The target is a head-tail adaptor protein from Pseudomonadota.

Target sequence: MTSPLAGLSRTIGSALSGIFFDAVLYRDAAAAGPNDWTPGAVTTTSYPCKALADAWSAYQIAGGMVAGSDAKVLILAASLSIEPQAGDRVTVRGETYALVSDGGSRPAVMGDPAKALWECRGRR

Starting nanobody, numbered sequentially along the chain: DVQLQASGGGSVQAGGSLRLSCVASQNISSFIAMGWYRQVPGSQRERVALIILGYILYAGSVEGRFTISRDNAKNSIYLQMNNLKPEDSAVYYCRAVKGGDYWGQGTQVTVSS

The two are predicted to dock like this:
């Protein structure tokens, strides 16, 4: 399935320079342990992408959708080979943000209907 | 090829208002992004307000005071600047992204105390 903006992936890096920055998403995966009380090894995989971090609007904070200390982490979907999820970490401009969920009703990742941007809640 | 014409700059006293306009030479409904940047001498251009893929982003220093808007029928975007401060003095540039990256000529905004 092609995203509605699939053609943008080839030209987006240069056309959006100065808006999005080089970033890396990190995801941990644990192997099954040898038994129920011994955890398996954890592997961290890095995924380069283009992202920015910005403040949430006063309306979104006042409405309880996000905490005032959280950042809005926008990831250019065409620049990331996987879908971001809670528990991932995104490093952009020297700061690392954990993608968080706030108890199930406010997901860490909120999809753009056009699938051009992943709008994520990030916590330092 | 997109041509952008910015206008509406000028001199105002602190606390005053200005409205910037930017007219594009093409239908803007298909643009990936349009917005306003500003530059003081000796500094890099900084984002002021941007409409990108349905999202509106403001610099923290202007949020609550500036409003970006878009009129597709006039192929224009606007920046309403209220409660202007001396630190808002800069050359303001209109930017558009559609396949390529396009900039208008700047318009000077000067805010005196």
């Amino acid at each position: 399935m092609t995203s509605p903006l699939a053609g943008l992936s080839r030209t987006i890096g240069s056309a959006l320079s100065g808006i999005f920055f080089d970033a890396v998403l990190y995801r941990d995966a644990a192997a099954a342990g040898p038994n129920d009380w011994t955890p398996g090894a954890v592997t961290t995989t890095s995924y380069p992408c283009k992202a920015l971090a910005d403040a949430w609007s006063a309306y979104q904070i006042a409405g309880g959708m996000v905490a005032g200390s959280d950042a809005k982490v926008l990831i250019l979907a065409a620049s990331l080979s996987i879908e971001p999820q809670a528990g991932d970490r995104v490093t952009v401009r020297g700061e690392t943000y954990a993608l968080v969920s706030d108890g199930g009703s406010r997901p860490a990742v909120m999809g753009d209907p056009a699938k051009a941007l992943w709008e994520c809640r990030g916590r330092r | 090829d997109v041509q952008l014409q910015a206008s509406g700059g000028g001199s105002v006293q602190a606390g005053g208002s200005l409205r910037l306009s930017c007219v594009a030479s093409q239908n803007i409904s298909s643009f990936i992004a349009m917005g306003w940047y500003r530059q003081v001498p000796g500094s890099q251009r900084e984002r002021v307000a941007l409409i990108i893929l349905g999202y509106i982003l403001y610099a923290g220093s202007v949020e609550g005071r500036f409003t970006i808007s878009r009129d597709n029928a006039k192929n224009s975007i606007y920046l309403q600047m209220n409660n202007l401060k001396p630190e808002d003095s800069a050359v303001y540039y209109c930017r558009a992204v559609k396949g390529g990256d396009y900039w208008g000529q700047g318009t000077q905004v000067t805010v005196s105390s």

Every structure and verdict here comes from prediction, and no affinity has been measured.

## Candidate 1

Q: What happens with Tyr58→Leu/Val97→Tyr/Gly99→Arg, in the binder's CDR2 and CDR3?

A: The candidate is predicted to bind more weakly and is dropped. In the parent sequence, Val97 rests against Ala15 and Leu16 of a target helix, while Tyr58 and Gly99 only graze the target. Tyrosine and arginine may crowd that helix, but no reliable pose emerges to confirm it.

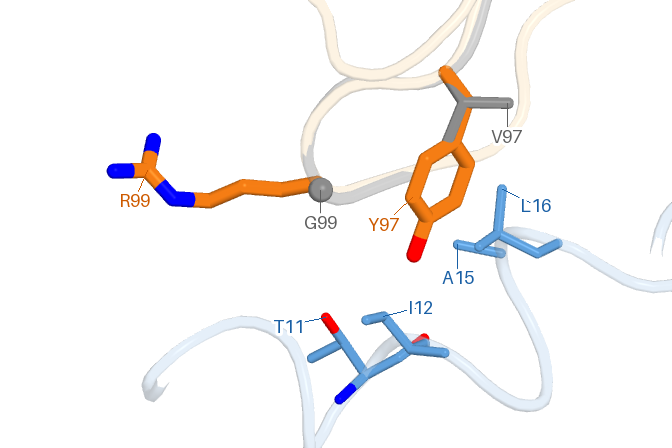
Val97→Tyr/Gly99→Arg laid onto the earlier pose near target Thr11, Ala15 and Leu16, with old side chains gray, new ones orange and target residues blue. Dashes in these pictures mark polar contacts in a single prediction; a bond that most other predictions lack is treated as absent in the text.

## Candidate 2

Q: How does Ile32→Leu/Tyr58→Ile fare, in CDR1 and CDR2?

A: It ranks about level, so the parent sequence stays. Leu32 packs against target Leu16, which isoleucine only brushed. Position 58 remains at the fringe of target Asp54, suggesting that its ring contributes little.

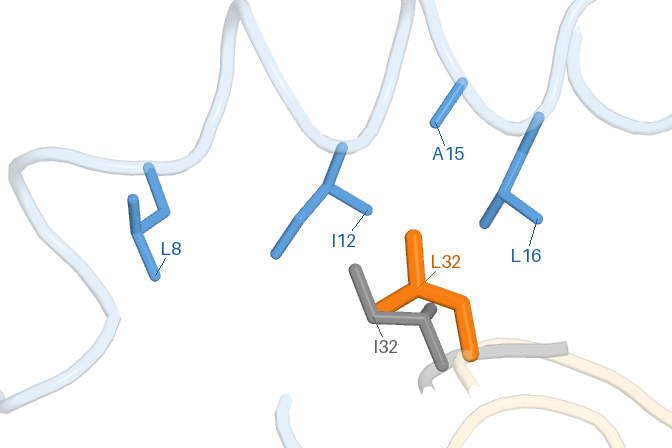
Ile32→Leu beside target Leu8, Ile12 and Leu16.

## Candidate 3

Q: What comes of larger aromatics in CDR2, Leu57→Phe/Tyr58→Trp?

A: Predicted binding is essentially unchanged, and neither change is kept. Phe57 retains leucine's contact with target Leu74 and adds target Leu52, while Trp58 still only skims target Asp54. However, the binder shifts, separating its Leu50 from target Ile19 and its Leu53 from target Ala116. The gains and losses may cancel.

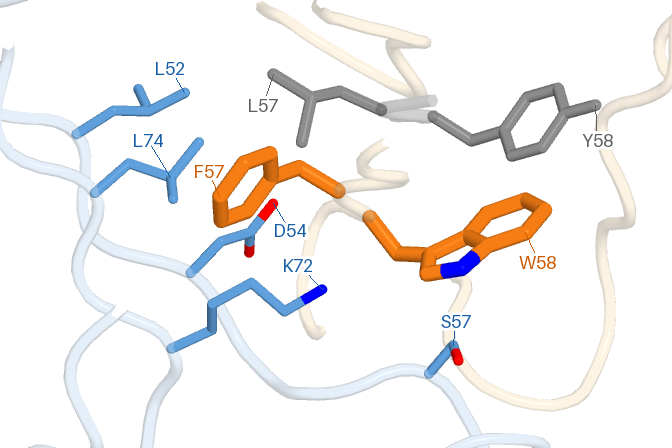
Leu57→Phe/Tyr58→Trp near target Leu52, Asp54 and Leu74.

## Candidate 4

Q: Where does Ile52→Leu/Arg95→His/Val97→Phe land, spanning CDR2 and CDR3?

A: It ranks lower and is set aside, with no dependable pose. In the parent sequence, Ile52 nestles against target Leu16, Ile19 and Phe20, and Arg95 hydrogen-bonds to the backbone of target Ala15 and Ser17. Leucine branches differently, histidine has less reach, and phenylalanine is much bulkier than valine. Any of these could disturb the fit against the helix.

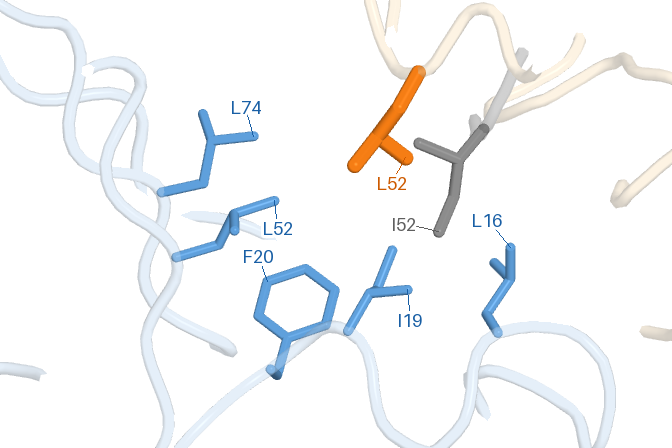
Ile52→Leu among target Leu16, Ile19 and Phe20.

## Candidate 5

Q: What about Ile52→Trp/Asp101→Ile, in the same two loops?

A: This is a predicted loss, and the parent sequence stands. Asp101 hardly reaches target Ala15, whereas Ile52 sits within a hydrophobic patch that may be too snug for tryptophan. The candidate cannot be placed with confidence, so crowding remains an inference.

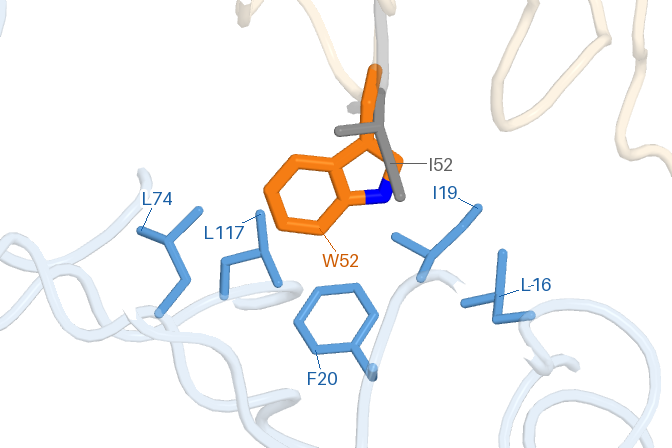
Ile52→Trp laid onto the earlier pose, near target Leu16, Ile19 and Phe20.

## Candidate 6

Q: How does CDR3 respond to Arg95→Leu/Val97→Ile?

A: The ranking holds steady, and the changes are not adopted. Leu95 gives up arginine's hydrogen bonds and most of its contact with target Ile19. Ile97 picks up Ile19 while keeping target Ala15 and Leu16, and the binder's Glu63 gains a hydrogen bond to the backbone of target Ala58. Arginine thus appears replaceable, at least with this compensation.

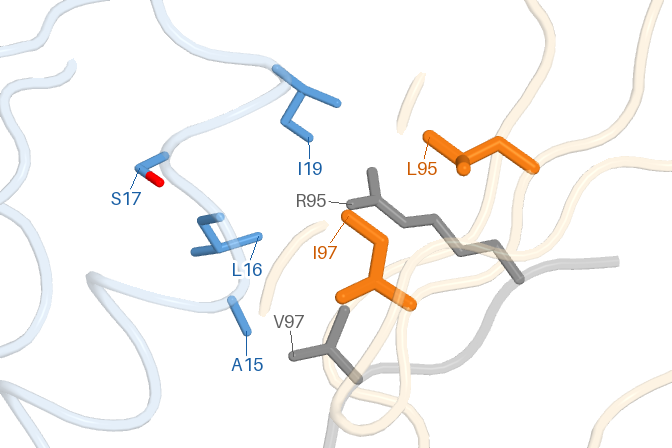
Arg95→Leu/Val97→Ile beside target Ala15, Leu16, Ser17 and Ile19.

## Candidate 7

Q: What does Ile32→Leu/Ile52→Val do across CDR1 and CDR2?

A: It is predicted to bind more tightly and becomes the parent sequence. Leu32 now packs on target Ile12 and Leu16, plausibly because leucine carries its bulk farther from the backbone. The smaller Val52 keeps target Leu16 and Phe20 but lets go of Ile19. Nearby, the binder's Leu53 trades target Ala116 for Leu16, and its Leu57 gains target Asp54. Leu32 brought no gain in candidate 2, so context seems to matter.

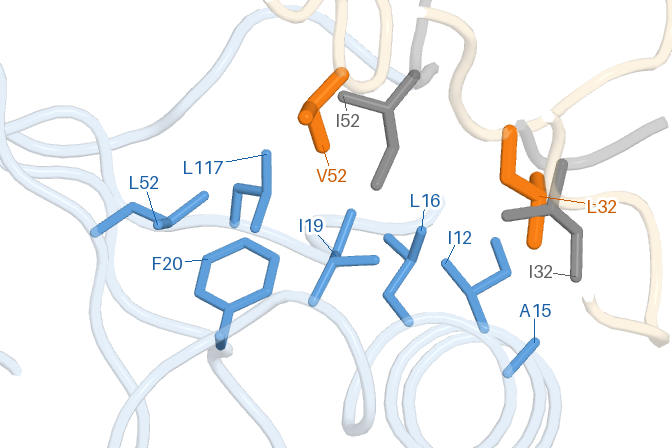
Ile32→Leu/Ile52→Val near target Ile12, Leu16, Ile19 and Phe20.

## Candidate 8

Q: What follows from Leu50→Val/Leu53→Asn/Leu57→Tyr, all in CDR2?

A: The candidate underperforms in silico and is discarded. Val50 keeps target Ile19, but the pose moves. Asn53 leaves target Leu16 and Met110 and hydrogen-bonds to target Lys115 and Glu119. Tyr57 abandons target Asp54, Lys72 and Leu74, reaching Phe21 and hydrogen-bonding to Arg93. The binder's Val52 also loses target Leu16. The new polar bonds apparently fail to repay the lost hydrophobic packing.

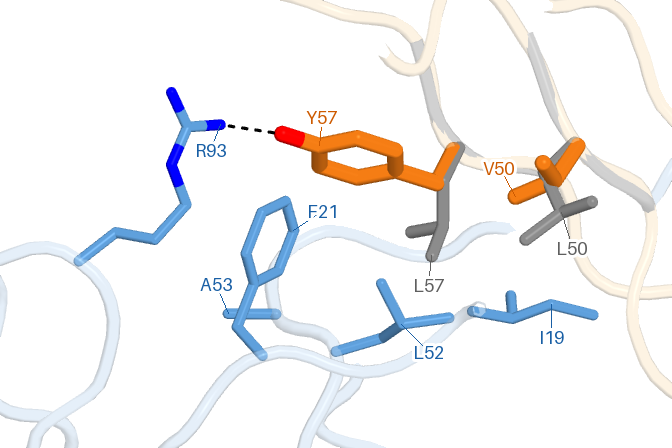
Leu50→Val/Leu57→Tyr near target Ile19, Phe21 and Arg93, with the old binder laid onto the new pose.

## Candidate 9

Q: How does Tyr55→Ile/Leu57→Met/Arg95→Ile compare, in CDR2 and CDR3?

A: It is predicted to bind far better, and all three changes carry forward. Met57 keeps leucine's contacts with target Leu52, Asp54, Lys72 and Leu74 and adds Ala53, as might suit a flexible chain lying along a strand. Ile55 packs on target Lys72, Leu74 and Glu119, giving up tyrosine's hydrogen bond to Glu119 and its contacts with Met110 and Leu117. Position 95 is peripheral before and after. These contacts do not fully explain so large a gain, and no single change can claim it.

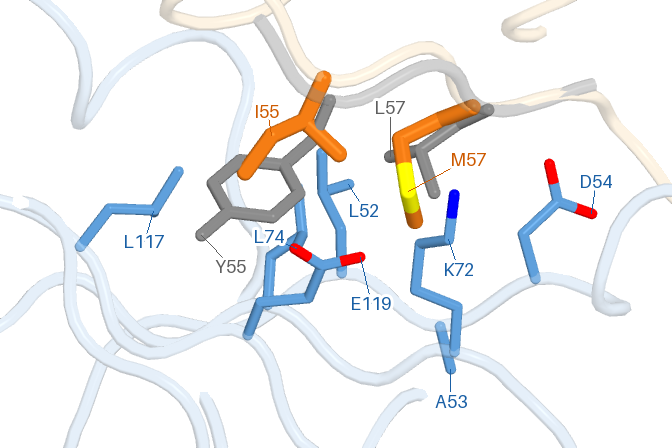
Tyr55→Ile/Leu57→Met against target Leu52, Ala53, Asp54, Lys72, Leu74 and Glu119.

## Candidate 10

Q: What is the effect of Val52→Ile/Tyr58→Ile within CDR2?

A: The pair outperforms in silico, giving a new parent sequence. Isoleucine's extra carbon at 52 recovers target Ile19 alongside Leu16 and Phe20, and the binder's Leu53 gains target Asp112. Position 58 hydrogen-bonds to target Asp54 through its backbone with either side chain. Fuller packing at 52 is a plausible reason, though it is not tested alone.

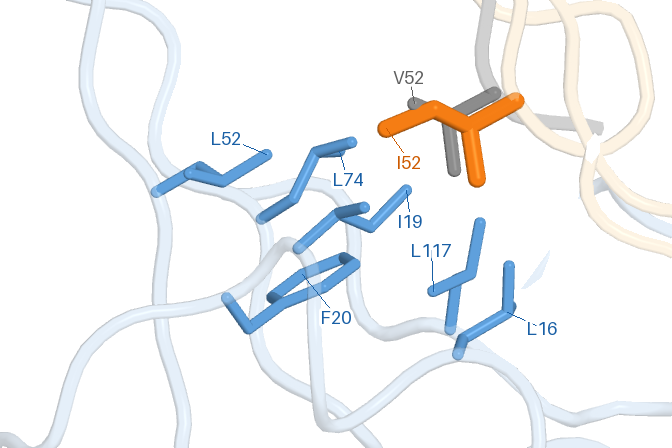
Val52→Ile among target Leu16, Ile19 and Phe20.

## Candidate 11

Q: What happens under Leu32→Pro/Met57→Leu, in CDR1 and CDR2?

A: It ranks far lower, yields no trustworthy pose and is dropped. Leucine at 57 was compatible with earlier poses, so suspicion falls more on proline. That residue constrains the backbone and lacks the reach that brought Leu32 to target Ile12 and Leu16.

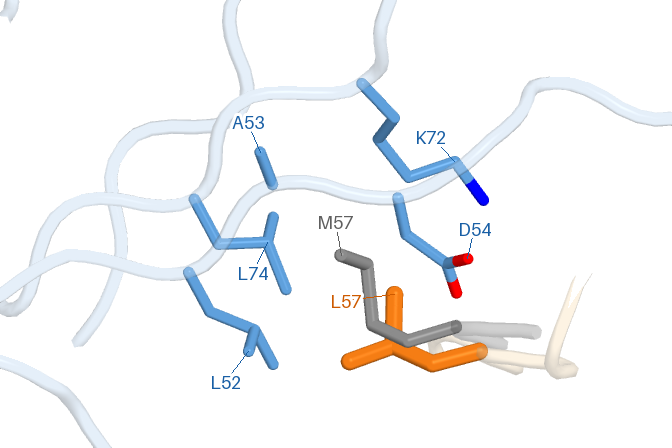
Met57→Leu beside target Leu52, Asp54, Lys72 and Leu74.

## Candidate 12

Q: Where does Leu32→Ile/Ile58→Val/Ala59→Val leave the same loops?

A: It is predicted to bind worse, so the parent sequence remains. Ile32 still meets target Ile12 and Leu16, but Val58 loses the backbone hydrogen bond to target Asp54, which position 59 continues merely to brush. The binder's Ile52 loses target Ile19, and its Val97 slips from target Leu16 to Ala15. Even conservative changes seem able to loosen neighbouring contacts.

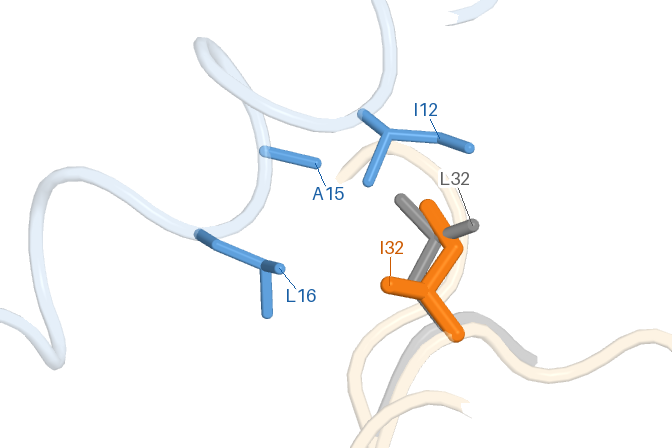
Leu32→Ile beside target Ile12, Ala15 and Leu16.

## Candidate 13

Q: What do positive charges bring in Met57→Lys/Val97→Arg, in CDR2 and CDR3?

A: They bring a large predicted loss and are not kept. Met57 lay beside target Leu74 and Lys72, and Val97 against target Leu16 and Ile19. Burying charge on such surfaces is costly, and Lys57 might repel target Lys72, although there is no credible pose to check.

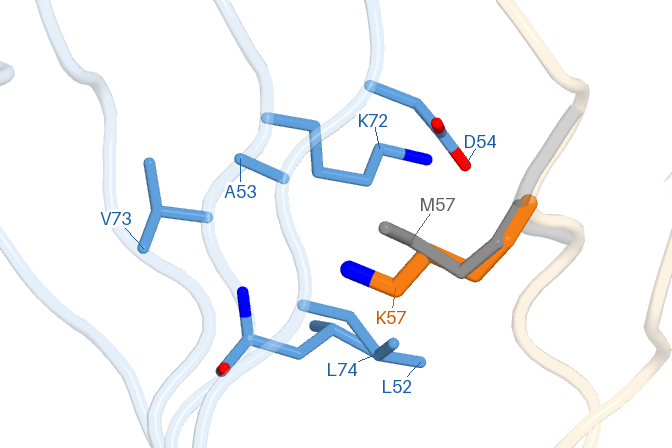
Met57→Lys laid onto the earlier pose, near target Asp54, Lys72 and Leu74.

## Candidate 14

Q: How does CDR2 take Ile52→Met/Ala59→Lys?

A: The candidate is predicted to bind much more weakly and is left behind, its placement uncertain. Ala59 only grazed target Asp54, while Ile52 filled the patch at target Leu16, Ile19 and Phe20. Methionine, leucine and tryptophan at 52 all accompany losses, hinting that branching next to the backbone matters, though each comes with other changes.

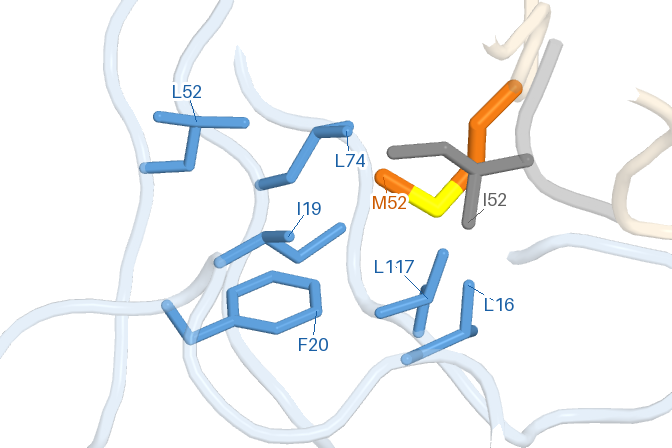
Ile52→Met among target Leu16, Ile19 and Phe20.

## Candidate 15

Q: What results from Ala33→Ile/Ala59→His, in CDR1 and CDR2?

A: It underperforms by a wide margin in silico, and the parent sequence is retained. Ala33 sat lightly by target Leu16 and Ile19, whereas Ile33 meets target Leu8 in a shifted pose. His59 stays peripheral. Despite new contacts elsewhere, the binder's Leu32 loses target Ile12 and Leu16, and its Ile52 loses Leu16 too. Bulk at 33 may push the helix away from them.

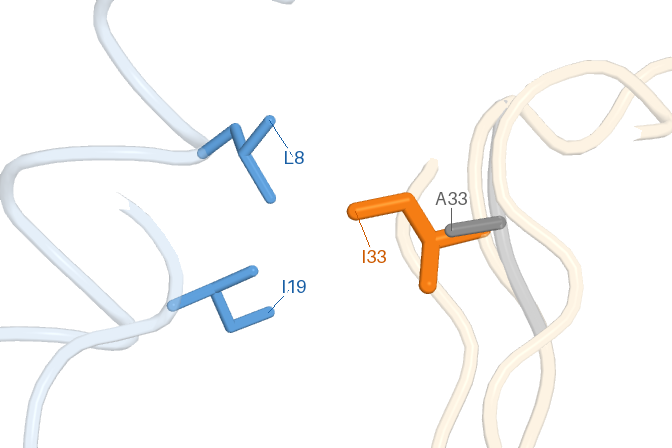
Ala33→Ile near target Leu8 and Ile19, with the old binder laid onto the new pose.

## Candidate 16

Q: How does Ile55→Ser/Ile58→Tyr perform in CDR2?

A: It ranks lower and goes no further. Ser55 still touches target Leu74 but exchanges packing on target Glu119 for a hydrogen bond. Tyr58 loses the backbone bond to target Asp54, and the binder's Leu53 loses target Asp112. Tyrosine made that backbone bond in candidate 9, so its loss probably reflects how the whole loop sits.

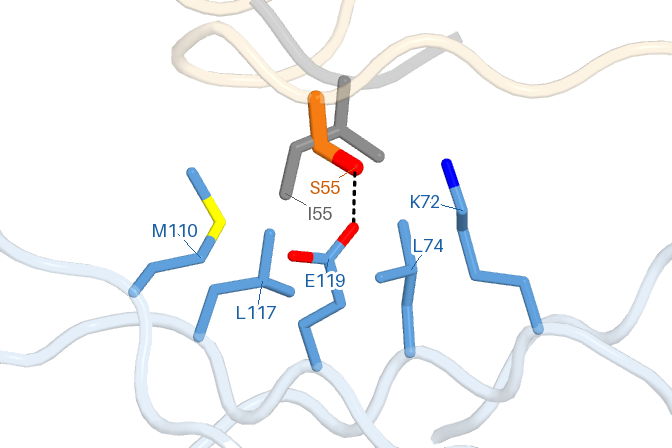
Ile55→Ser near target Lys72, Leu74 and Glu119.

## Candidate 17

Q: What does Leu32→Ile/Ile52→Val do in CDR1 and CDR2?

A: The result is a predicted loss, leaving the parent sequence in place. Ile32 keeps target Ile12 and Leu16, but Val52 holds only target Leu16, releasing Ile19 and Phe20. As in candidate 12, which also carried Ile32, the binder's Val97 moves from target Leu16 to Ala15. Thinner packing on the helix is a likely explanation.

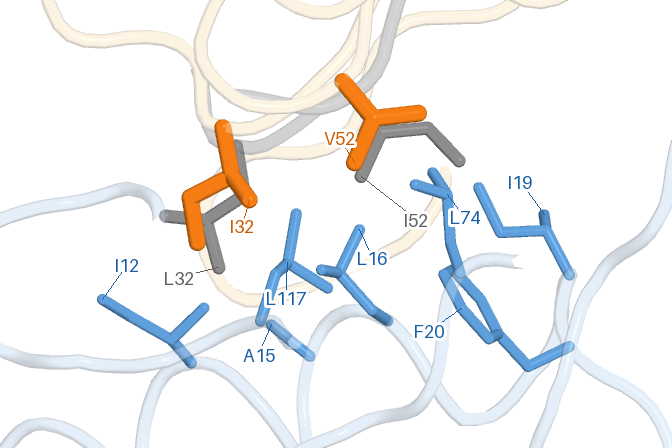
Leu32→Ile/Ile52→Val near target Ile12, Leu16, Ile19 and Phe20.

## Candidate 18

Q: What comes of Leu32→Phe/Ile58→Pro in those loops?

A: It is predicted to bind far worse and is dropped, with no convincing pose. Phenylalanine may be too large for leucine's place against target Ile12 and Leu16. Proline has no backbone NH and could disrupt the hydrogen bond from position 58 to target Asp54.

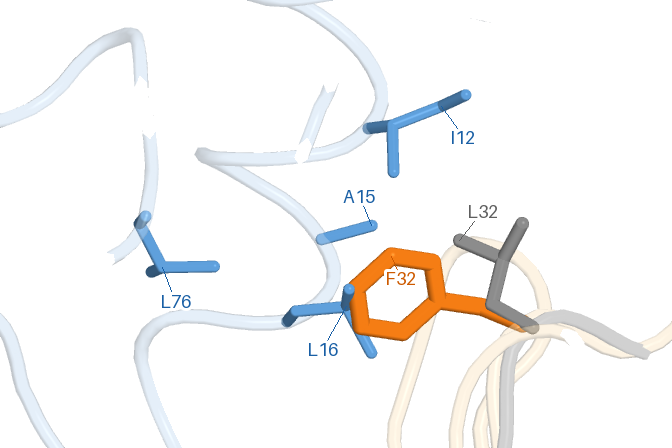
Leu32→Phe laid onto the earlier pose, near target Ile12 and Leu16.

## The resulting design

Candidate 10 is the best overall. It carries Ile32→Leu/Tyr55→Ile/Leu57→Met/Tyr58→Ile/Arg95→Ile and ranks far higher than the start, with a confidently predicted interface.

Final sequence: DVQLQASGGGSVQAGGSLRLSCVASQNISSFLAMGWYRQVPGSQRERVALIILGIIMIAGSVEGRFTISRDNAKNSIYLQMNNLKPEDSAVYYCIAVKGGDYWGQGTQVTVSS

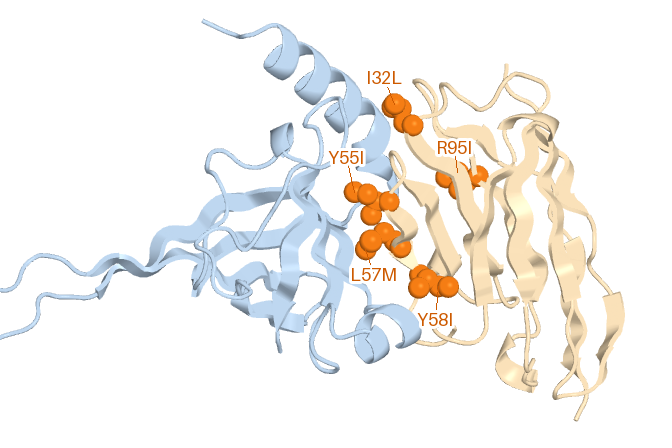
The whole final complex, with the target pale blue, the binder pale orange and side chains that differ from the start as orange spheres.

## What this target wants

The predictions favor aliphatic side chains of matched size against the target's helical patch of Ile12, Leu16, Ile19 and Phe20. On the binder, that means leucine at 32 and 53, isoleucine at 52, valine or perhaps isoleucine at 97, and a small alanine at 33.

Along the target's strands, they favor binder Ile55 against Leu74 and Glu119, and Met57 across Leu52 to Asp54, Lys72 and Leu74. Backbone hydrogen bonds join binder Ile56 to target Lys72 and binder Ile58 to target Asp54. In the framework, Arg47 forms a salt bridge with target Asp54, and Glu63 rests on target Trp56.

Since changes always come in groups, the cautions are inferences. The predictions disfavor aromatics at binder positions 32, 52 and 97, added bulk at 33, positive charge at 57 and 97, proline at 32 and 58, and trading hydrophobic packing at 53 or 55 for side-chain hydrogen bonds.